The target is nuclear transport factor 2 from Giardia intestinalis.

Target sequence: MDPNSLASSFVQHYYSNFCNQATRANVLSLYSPTAQMIFNGTHCRGIEAIQQQLERMSFKTVNIPNPTISAMDLGGRYLVKVSGLLSIDDSNQPIGFAHVFVLGSNNGSFYIEGEIFSFAIN

Starting nanobody sequence: EVQLVESGGGLVQPGGSLRLSCAASGFTLSLYISSWVRQAPGKGLEWIGRILVAGDTDYNPSLQSLVTISRDNSKNTLYLQMNSLRAEDTATYYCARERLFPPRFDYWGQGTTVTVSS

Predicted starting complex, target first:
């Protein structure tokens, strides 16, 4: 199992839901019940807190045209780092971001144990 | 304890309609993907459709015009509405919970049996 192939596949799936407000909540099925999220410094512990944080995100669309994805296999857990530029809503001013996942595995399926998402805006 | 319990099966005449229920306990149904699957006597499993966390639905194309999946979050209950039933819809119907990437069914109900006969 190539970590970079896994990471590309997972990230593509995550963003296909996350990047549109109408489908953003669908990412919740990817988290372990005890997962942690740090979103621009705000800590959420557990799936209910993560749900609430996702609901508070006011942006309707996110466009990430050329993400750089790096992955590391840490003995059955995978560290995935995504970086690049993103545009929110109809903005023509892209901003830099970093998005990190720690993925666990279970019989060929993967889930989010931890996540850090930061972007340099205002 | 996670549990899924199907109900609402029974004998129905061809052309009739039936609504099946799946009561969930031990978890919040709306935080997971939920599916309906059926198994006709002597046949393999056939996926019917699912409802995602955001409430959007996907259906087996061969069944799409005959079925509707919905969820009542206040009752923690999943529903399958079936219309224009035919003898070939005779089966045991199961609800199942999905999570992870790629999705896996991690809990199943015991099933409820629908018989379509004149």
């Amino acid at each position: 199992m190539d970590p970079n192939s896994l990471a590309s596949s997972f990230v593509q799936h995550y963003y296909s839901n996350f990047c549109n407000q109408a489908t953003r909540a669908n990412v919740l099925s990817l988290y372990s019940p005890t997962a942690q999220m740090i979103f621009n410094g705000t800590h959420c512990r557990g799936i209910e807190a993560i749900q609430q944080q996702l609901e508070r995100m006011s942006f309707k669309t996110v466009n990430i045209p050329n993400p750089t994805i790096s992955a590391m296999d840490l003995g059955g857990r995978y560290l995935v780092k995504v970086s690049g530029l993103l545009s929110i809503d109809d903005s023509n001013q892209p901003i830099g971001f970093a998005h990190v996942f720690v993925l666990g595995s279970n019989n060929g399926s993967f889930y989010i144990e931890g996540e850090i998402f930061s972007f340099a805006i205002n | 304890e996670v549990q899924l319990v199907e109900s609402g099966g029974g004998l129905v005449q061809p052309g009739g309609s039936l609504r099946l229920s799946c009561a969930a306990s031990g978890f919040t149904l709306s935080l997971y993907i939920s599916s309906w699957v059926r198994q006709a006597p002597g046949k393999g499993l056939e996926w019917i459709g699912r409802i995602l966390v955001a409430g959007d639905t996907d259906y087996n194309p061969s069944l799409q015009s005959l079925v509707t999946i919905s969820r009542d979050n206040s009752k923690n209950t999943l529903y399958l509405q079936m219309n224009s039933l035919r003898a070939e819809d005779t089966a045991t119907y199961y609800c199942a919970r999905e999570r992870l990437f790629p999705p896996r069914f991690d809990y199943w109900g015991q099933g409820t049996t629908v018989t379509v006969s004149s």

All structures and binding outcomes here are computed predictions, with no experiment behind them.

The first round tests R99E in the binder's CDR3 (numbering is sequential along each chain), where arginine hydrogen-bonds to the backbone of target Y31. Carrying R99E, the binder is predicted to attach far less firmly. No reliable bound pose emerges, perhaps because glutamate cannot replace arginine as a hydrogen-bond donor. The start remains the best design so far.

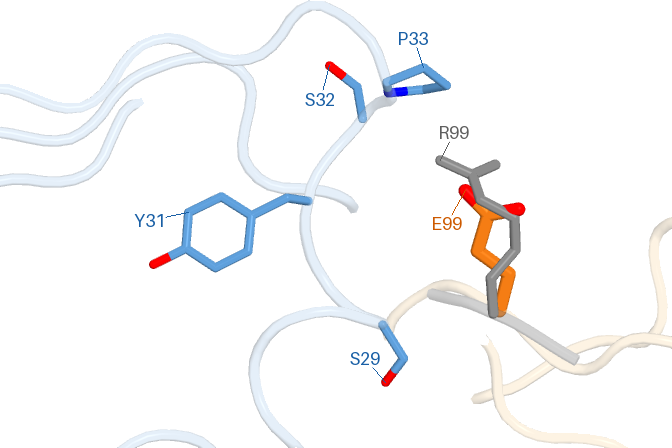
R99E near target S29, Y31, S32 and P33, with the old side chain gray, the new one orange and target residues blue. Dashes in these pictures mark polar contacts in a single prediction; only those that persist from model to model count as bonds in the text.

A54S alters a CDR2 residue whose backbone hydrogen-bonds to target N26. Where this mutation is made, predicted affinity drops sharply. Serine only grazes target A22 and N26, while binder D56 loses its bond to N26 and binder V53 leaves target L28. Even a small addition seems to displace this loop, and A54 stays.

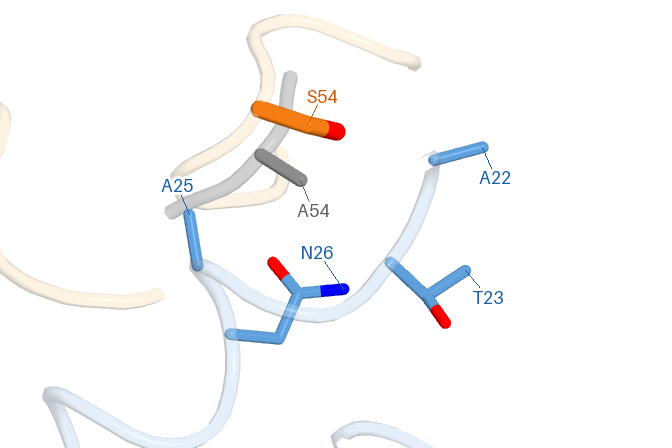
A54S beside target A22, T23, A25 and N26.

R104Y replaces a CDR3 arginine resting against target S109. If it is applied, binding is expected to stay about flat. Tyrosine merely brushes target N106 and S109, suggesting that the arginine's packing contributes little. The mutation is not kept.

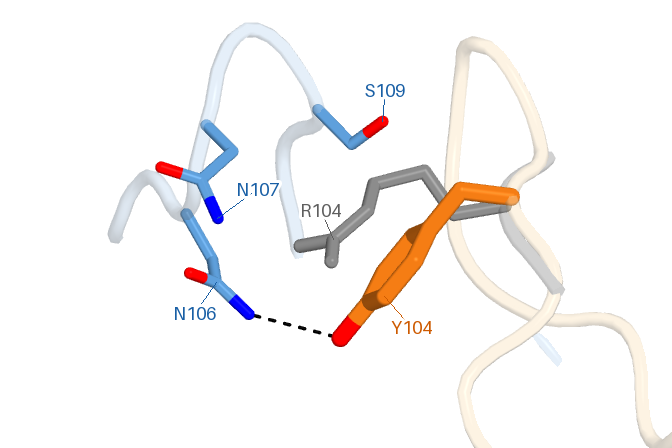
R104Y with target N106, N107 and S109.

L100F changes a CDR3 leucine that lies against target S109 and Y111 and shares a backbone hydrogen bond with S29. Evaluated for its effect on binding, it draws a favorable prediction. Phenylalanine keeps those contacts and adds target N106 and F110, while binder Y32 meets target I47. The broader ring probably fills this surface better, and L100F becomes the best design so far.

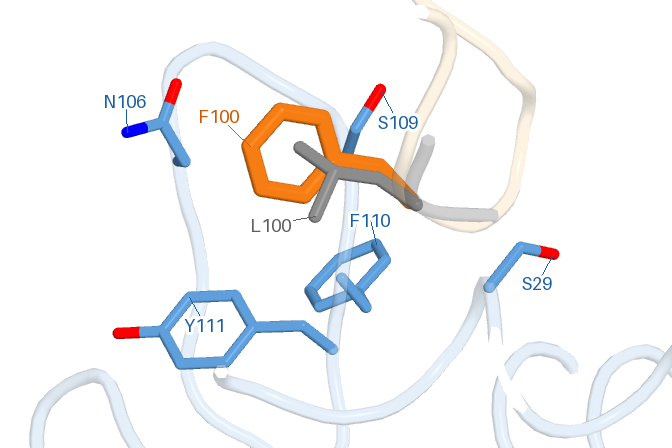
L100F among target S29, N106, S109, F110 and Y111.

On that background, I33L reshapes a CDR1 side chain touching target S29. With I33L, the binder is predicted to attach about as firmly. Leucine still touches S29, though several contacts elsewhere lapse, including binder F100's backbone bond to it. Either isomer seems adequate, and I33 stays.

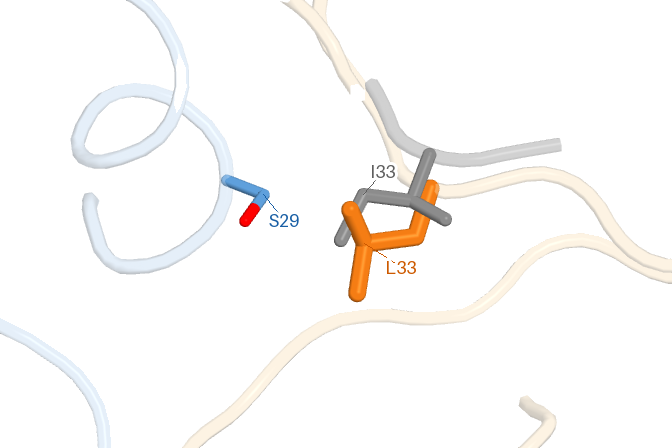
I33L next to target S29.

R104K revisits an arginine that, in the best design so far, both touches and hydrogen-bonds to target N106 and S109. Where R104K is made, modelled affinity is essentially preserved. Lysine still bonds to N106 and rests on S109, although binder F100 loses its backbone bond to target S29. The position looks tolerant, and R104 is retained.

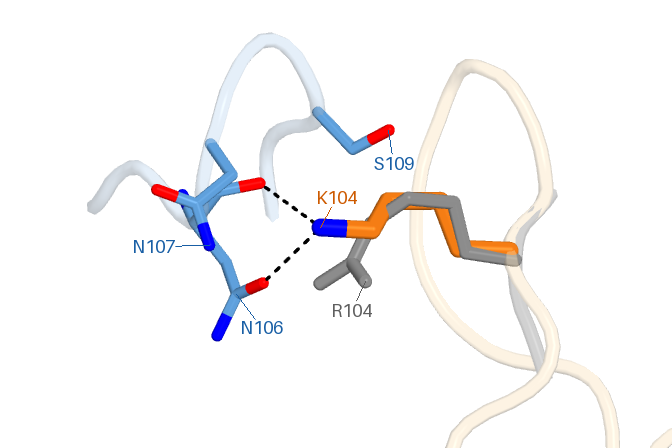
R104K with target N106, N107 and S109.

F101Q replaces a CDR3 ring nestled against target S9, F10 and H13, at a residue whose backbone pairs with that of target F110. If it is applied, computed binding goes down steeply. The variant cannot be placed on the target with confidence. A flexible, polar amide is probably a poor substitute for the ring's flat surface, so F101 stays.

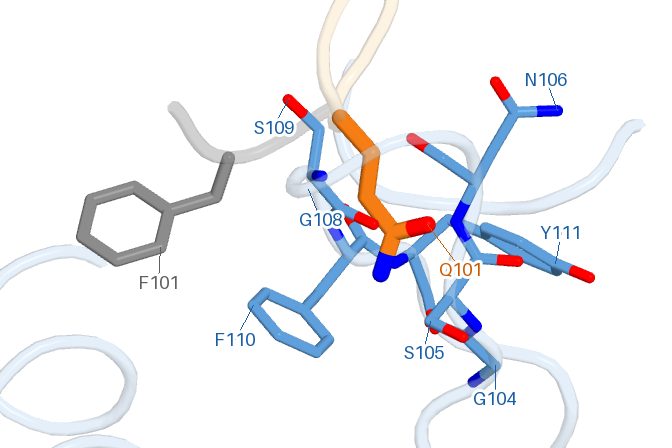
F101Q laid onto the earlier design's pose, near target N106, S109, F110 and Y111.

V53P alters a CDR2 valine that touches target A25 and L28 and bonds through its backbone to N26. The computed verdict on its binding effect is favorable. Proline settles against N26, binder L31 reaches target L28, and binder A54 reaches target T23, while binder Y32 and R104 give up some packing. Proline restricts the backbone and may hold the loop in a shape that suits this site. V53P/L100F is now the best design so far.

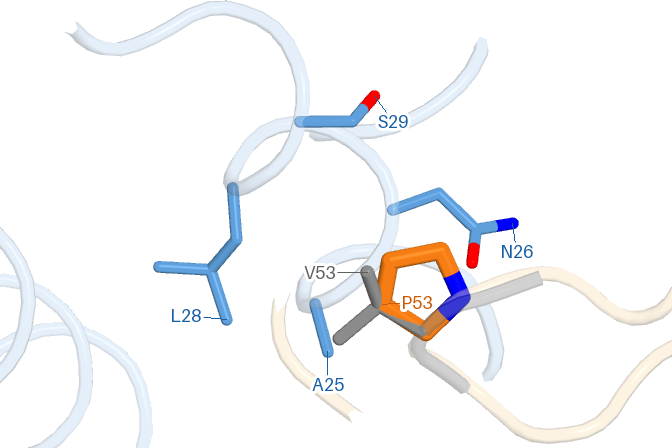
V53P beside target A25, N26, L28 and S29.

P102Y changes a CDR3 proline that leans on target S109 and makes a backbone hydrogen bond to it. Carrying P102Y, the binder is expected to hold on much less firmly. No dependable pose is found, so contacts offer no explanation, though lost rigidity and added bulk are both plausible causes. P102 stays.

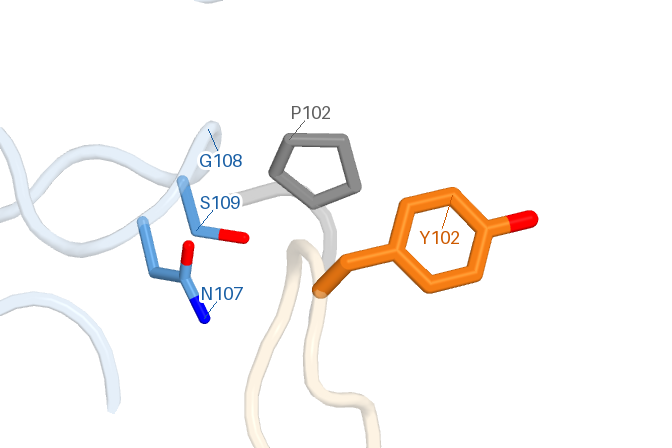
P102Y laid onto the earlier design's pose, near target N107, G108 and S109.

A54R returns to the CDR2 alanine, which now touches target T23 as well as bonding to N26. With this mutation made, predicted affinity falls a long way. Arginine bonds to the backbone of target Q21 and lies along A22 and A25, but binder D56 again loses target N26, and binder L31 loses target L28. As with serine, a larger residue appears to disturb the fit around N26, despite new bonds elsewhere. Alanine is retained.

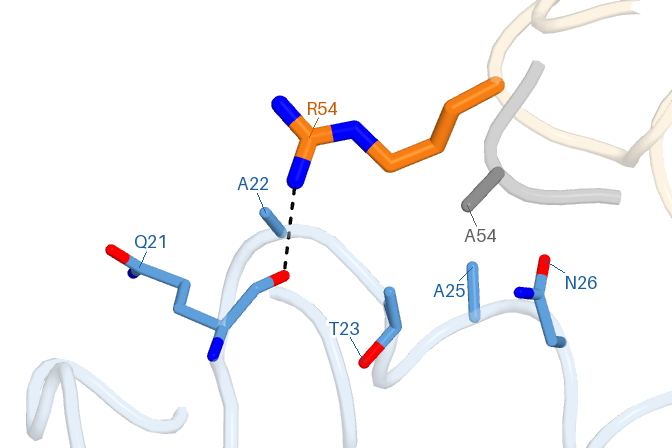
A54R among target Q21, A22, T23, A25 and N26.

F100V shrinks the binder residue that spans target N106, S109, F110 and Y111 and bonds to S29. If it is applied, modelled binding goes down substantially. Valine touches target H13 and L30 instead, binder F101 leaves H13, and binder P102 loses target S109. CDR3 seems to shift without a large side chain here, so F100 stays.

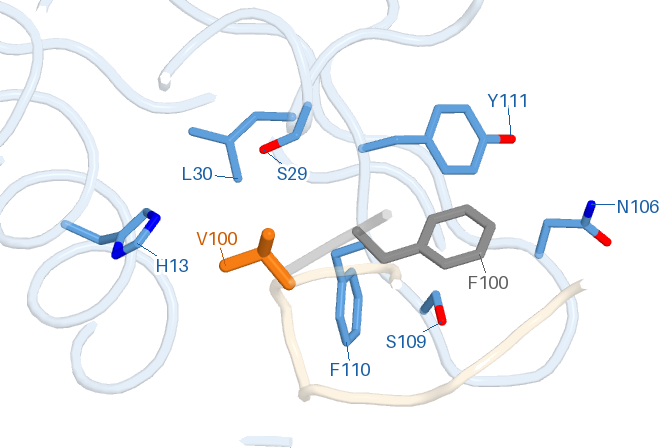
F100V with target H13, S29, L30, N106, S109, F110 and Y111.

D56N removes the charge from a CDR2 residue that hydrogen-bonds to target N26. Assessed for its effect on binding, it is predicted to be neutral. Asparagine keeps the bond, and binder R104 regains packing against target S109. The hydrogen bond probably matters more than the charge, and D56 is left in place.

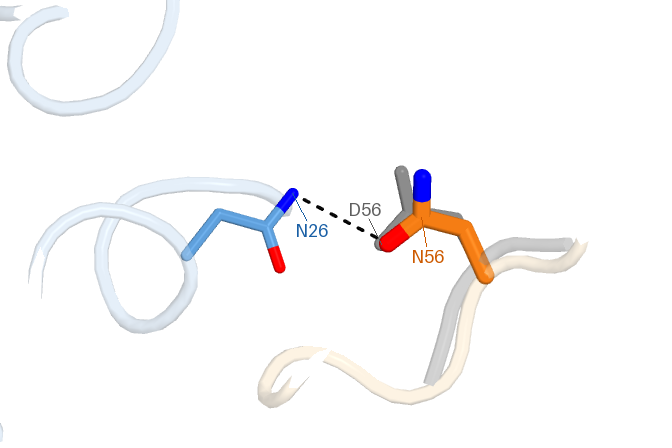
D56N facing target N26.

F101I puts a branched hydrophobic side chain where the binder's ring meets target S9, F10 and H13. Bearing F101I, the binder is predicted to attach far more weakly. Isoleucine touches target F10, H13 and L30 and keeps the backbone bond to F110, but misses S9, while binder L31 and F100 lose some packing. Hydrophobicity alone appears insufficient, and the mutation is dropped.

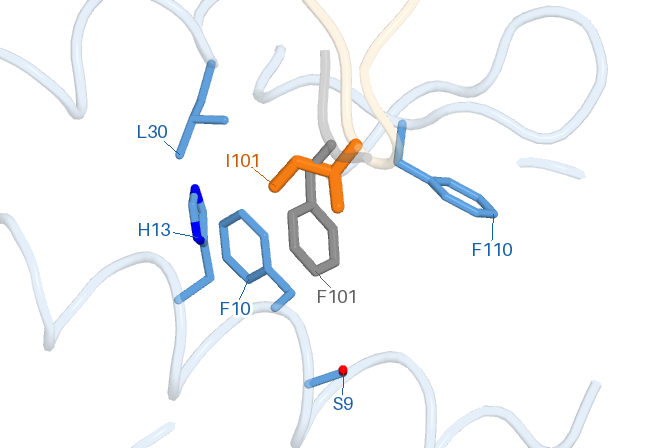
F101I among target S9, F10, H13, L30 and F110.

L31Y enlarges a CDR1 leucine lying against target L28, I47 and Q51. Where L31Y is made, computed affinity climbs. Tyrosine keeps those partners, adds target E48 and forms a backbone-to-backbone hydrogen bond with target S29. Its ring likely covers more of this helical surface. L31Y/V53P/L100F becomes the best design so far.

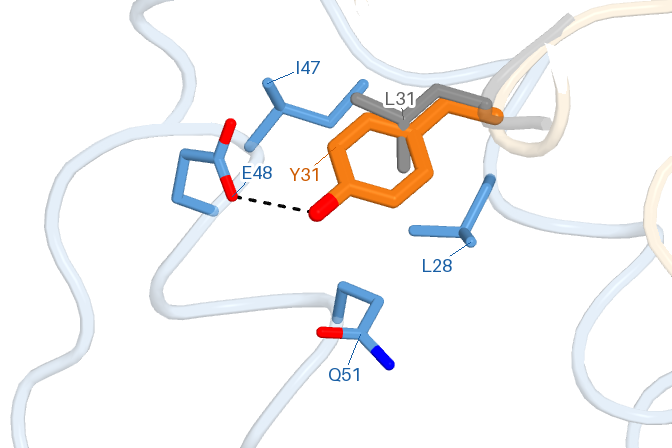
L31Y against target L28, I47, E48 and Q51.

F101Y adds a hydroxyl to the binder ring that sits against target S9, F10 and H13. If it is applied, predicted binding stays roughly level. Tyrosine preserves the packing and backbone pairing and adds hydrogen bonds to S9, while binder R104 loses its bond to the backbone of target N106. The new bonds may only repay the cost of stripping water from the hydroxyl. F101 stays.

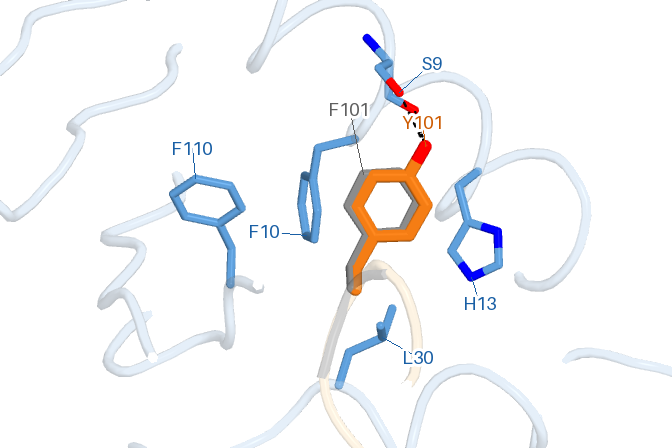
F101Y among target S9, F10, H13, L30 and F110.

F101V offers a small branched side chain to that same patch of target S9, F10 and H13. Judged for binding, it receives a strongly unfavorable prediction. Valine keeps only the backbone bond to target F110, binder F100 loses target N106 and S109, and binder Y31 loses its bond to target S29. Valine is probably too short to anchor the loop, and it is not kept.

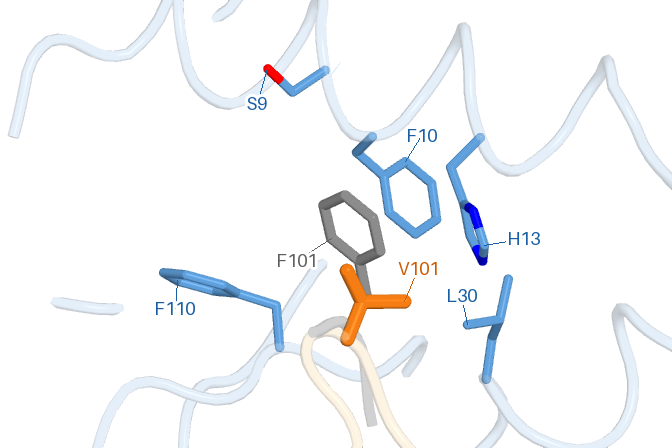
F101V among target S9, F10, H13, L30 and F110.

The best design overall is L31Y/V53P/L100F, which has a confidently modelled interface and is predicted to bind far better than the start.

Final sequence: EVQLVESGGGLVQPGGSLRLSCAASGFTLSYYISSWVRQAPGKGLEWIGRILPAGDTDYNPSLQSLVTISRDNSKNTLYLQMNSLRAEDTATYYCARERFFPPRFDYWGQGTTVTVSS

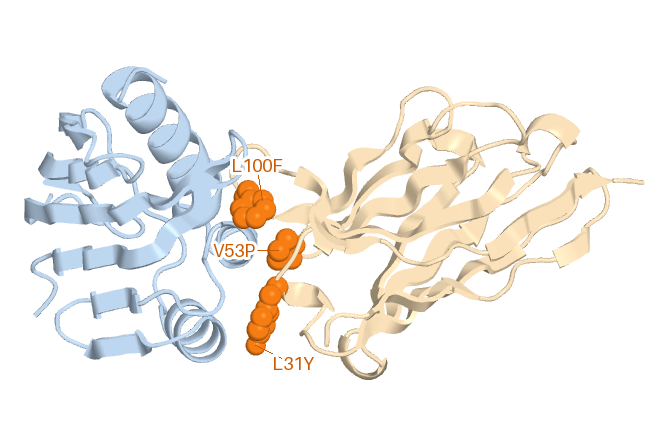
The whole final complex, with the target pale blue, the binder pale orange and the side chains changed by L31Y/V53P/L100F as orange spheres.

For this target, the predictions favor neighboring aromatic residues in CDR3. Binder position 101 needs a ring, phenylalanine or tyrosine, against target S9, F10 and H13, and position 100 does best with phenylalanine across target N106 and S109 to Y111. They also favor tyrosine at binder position 31, over target L28, I47, E48 and Q51, and a compact CDR2 around target N26, with proline at 53, alanine at 54 and aspartate or asparagine at 56. Binder positions 33 and 104 tolerate the changes tried without gaining from them.

The predictions argue against enlarging binder A54, shrinking position 100 to valine or removing the ring at 101. They also support keeping binder R99 and P102, although each is tested against only one replacement.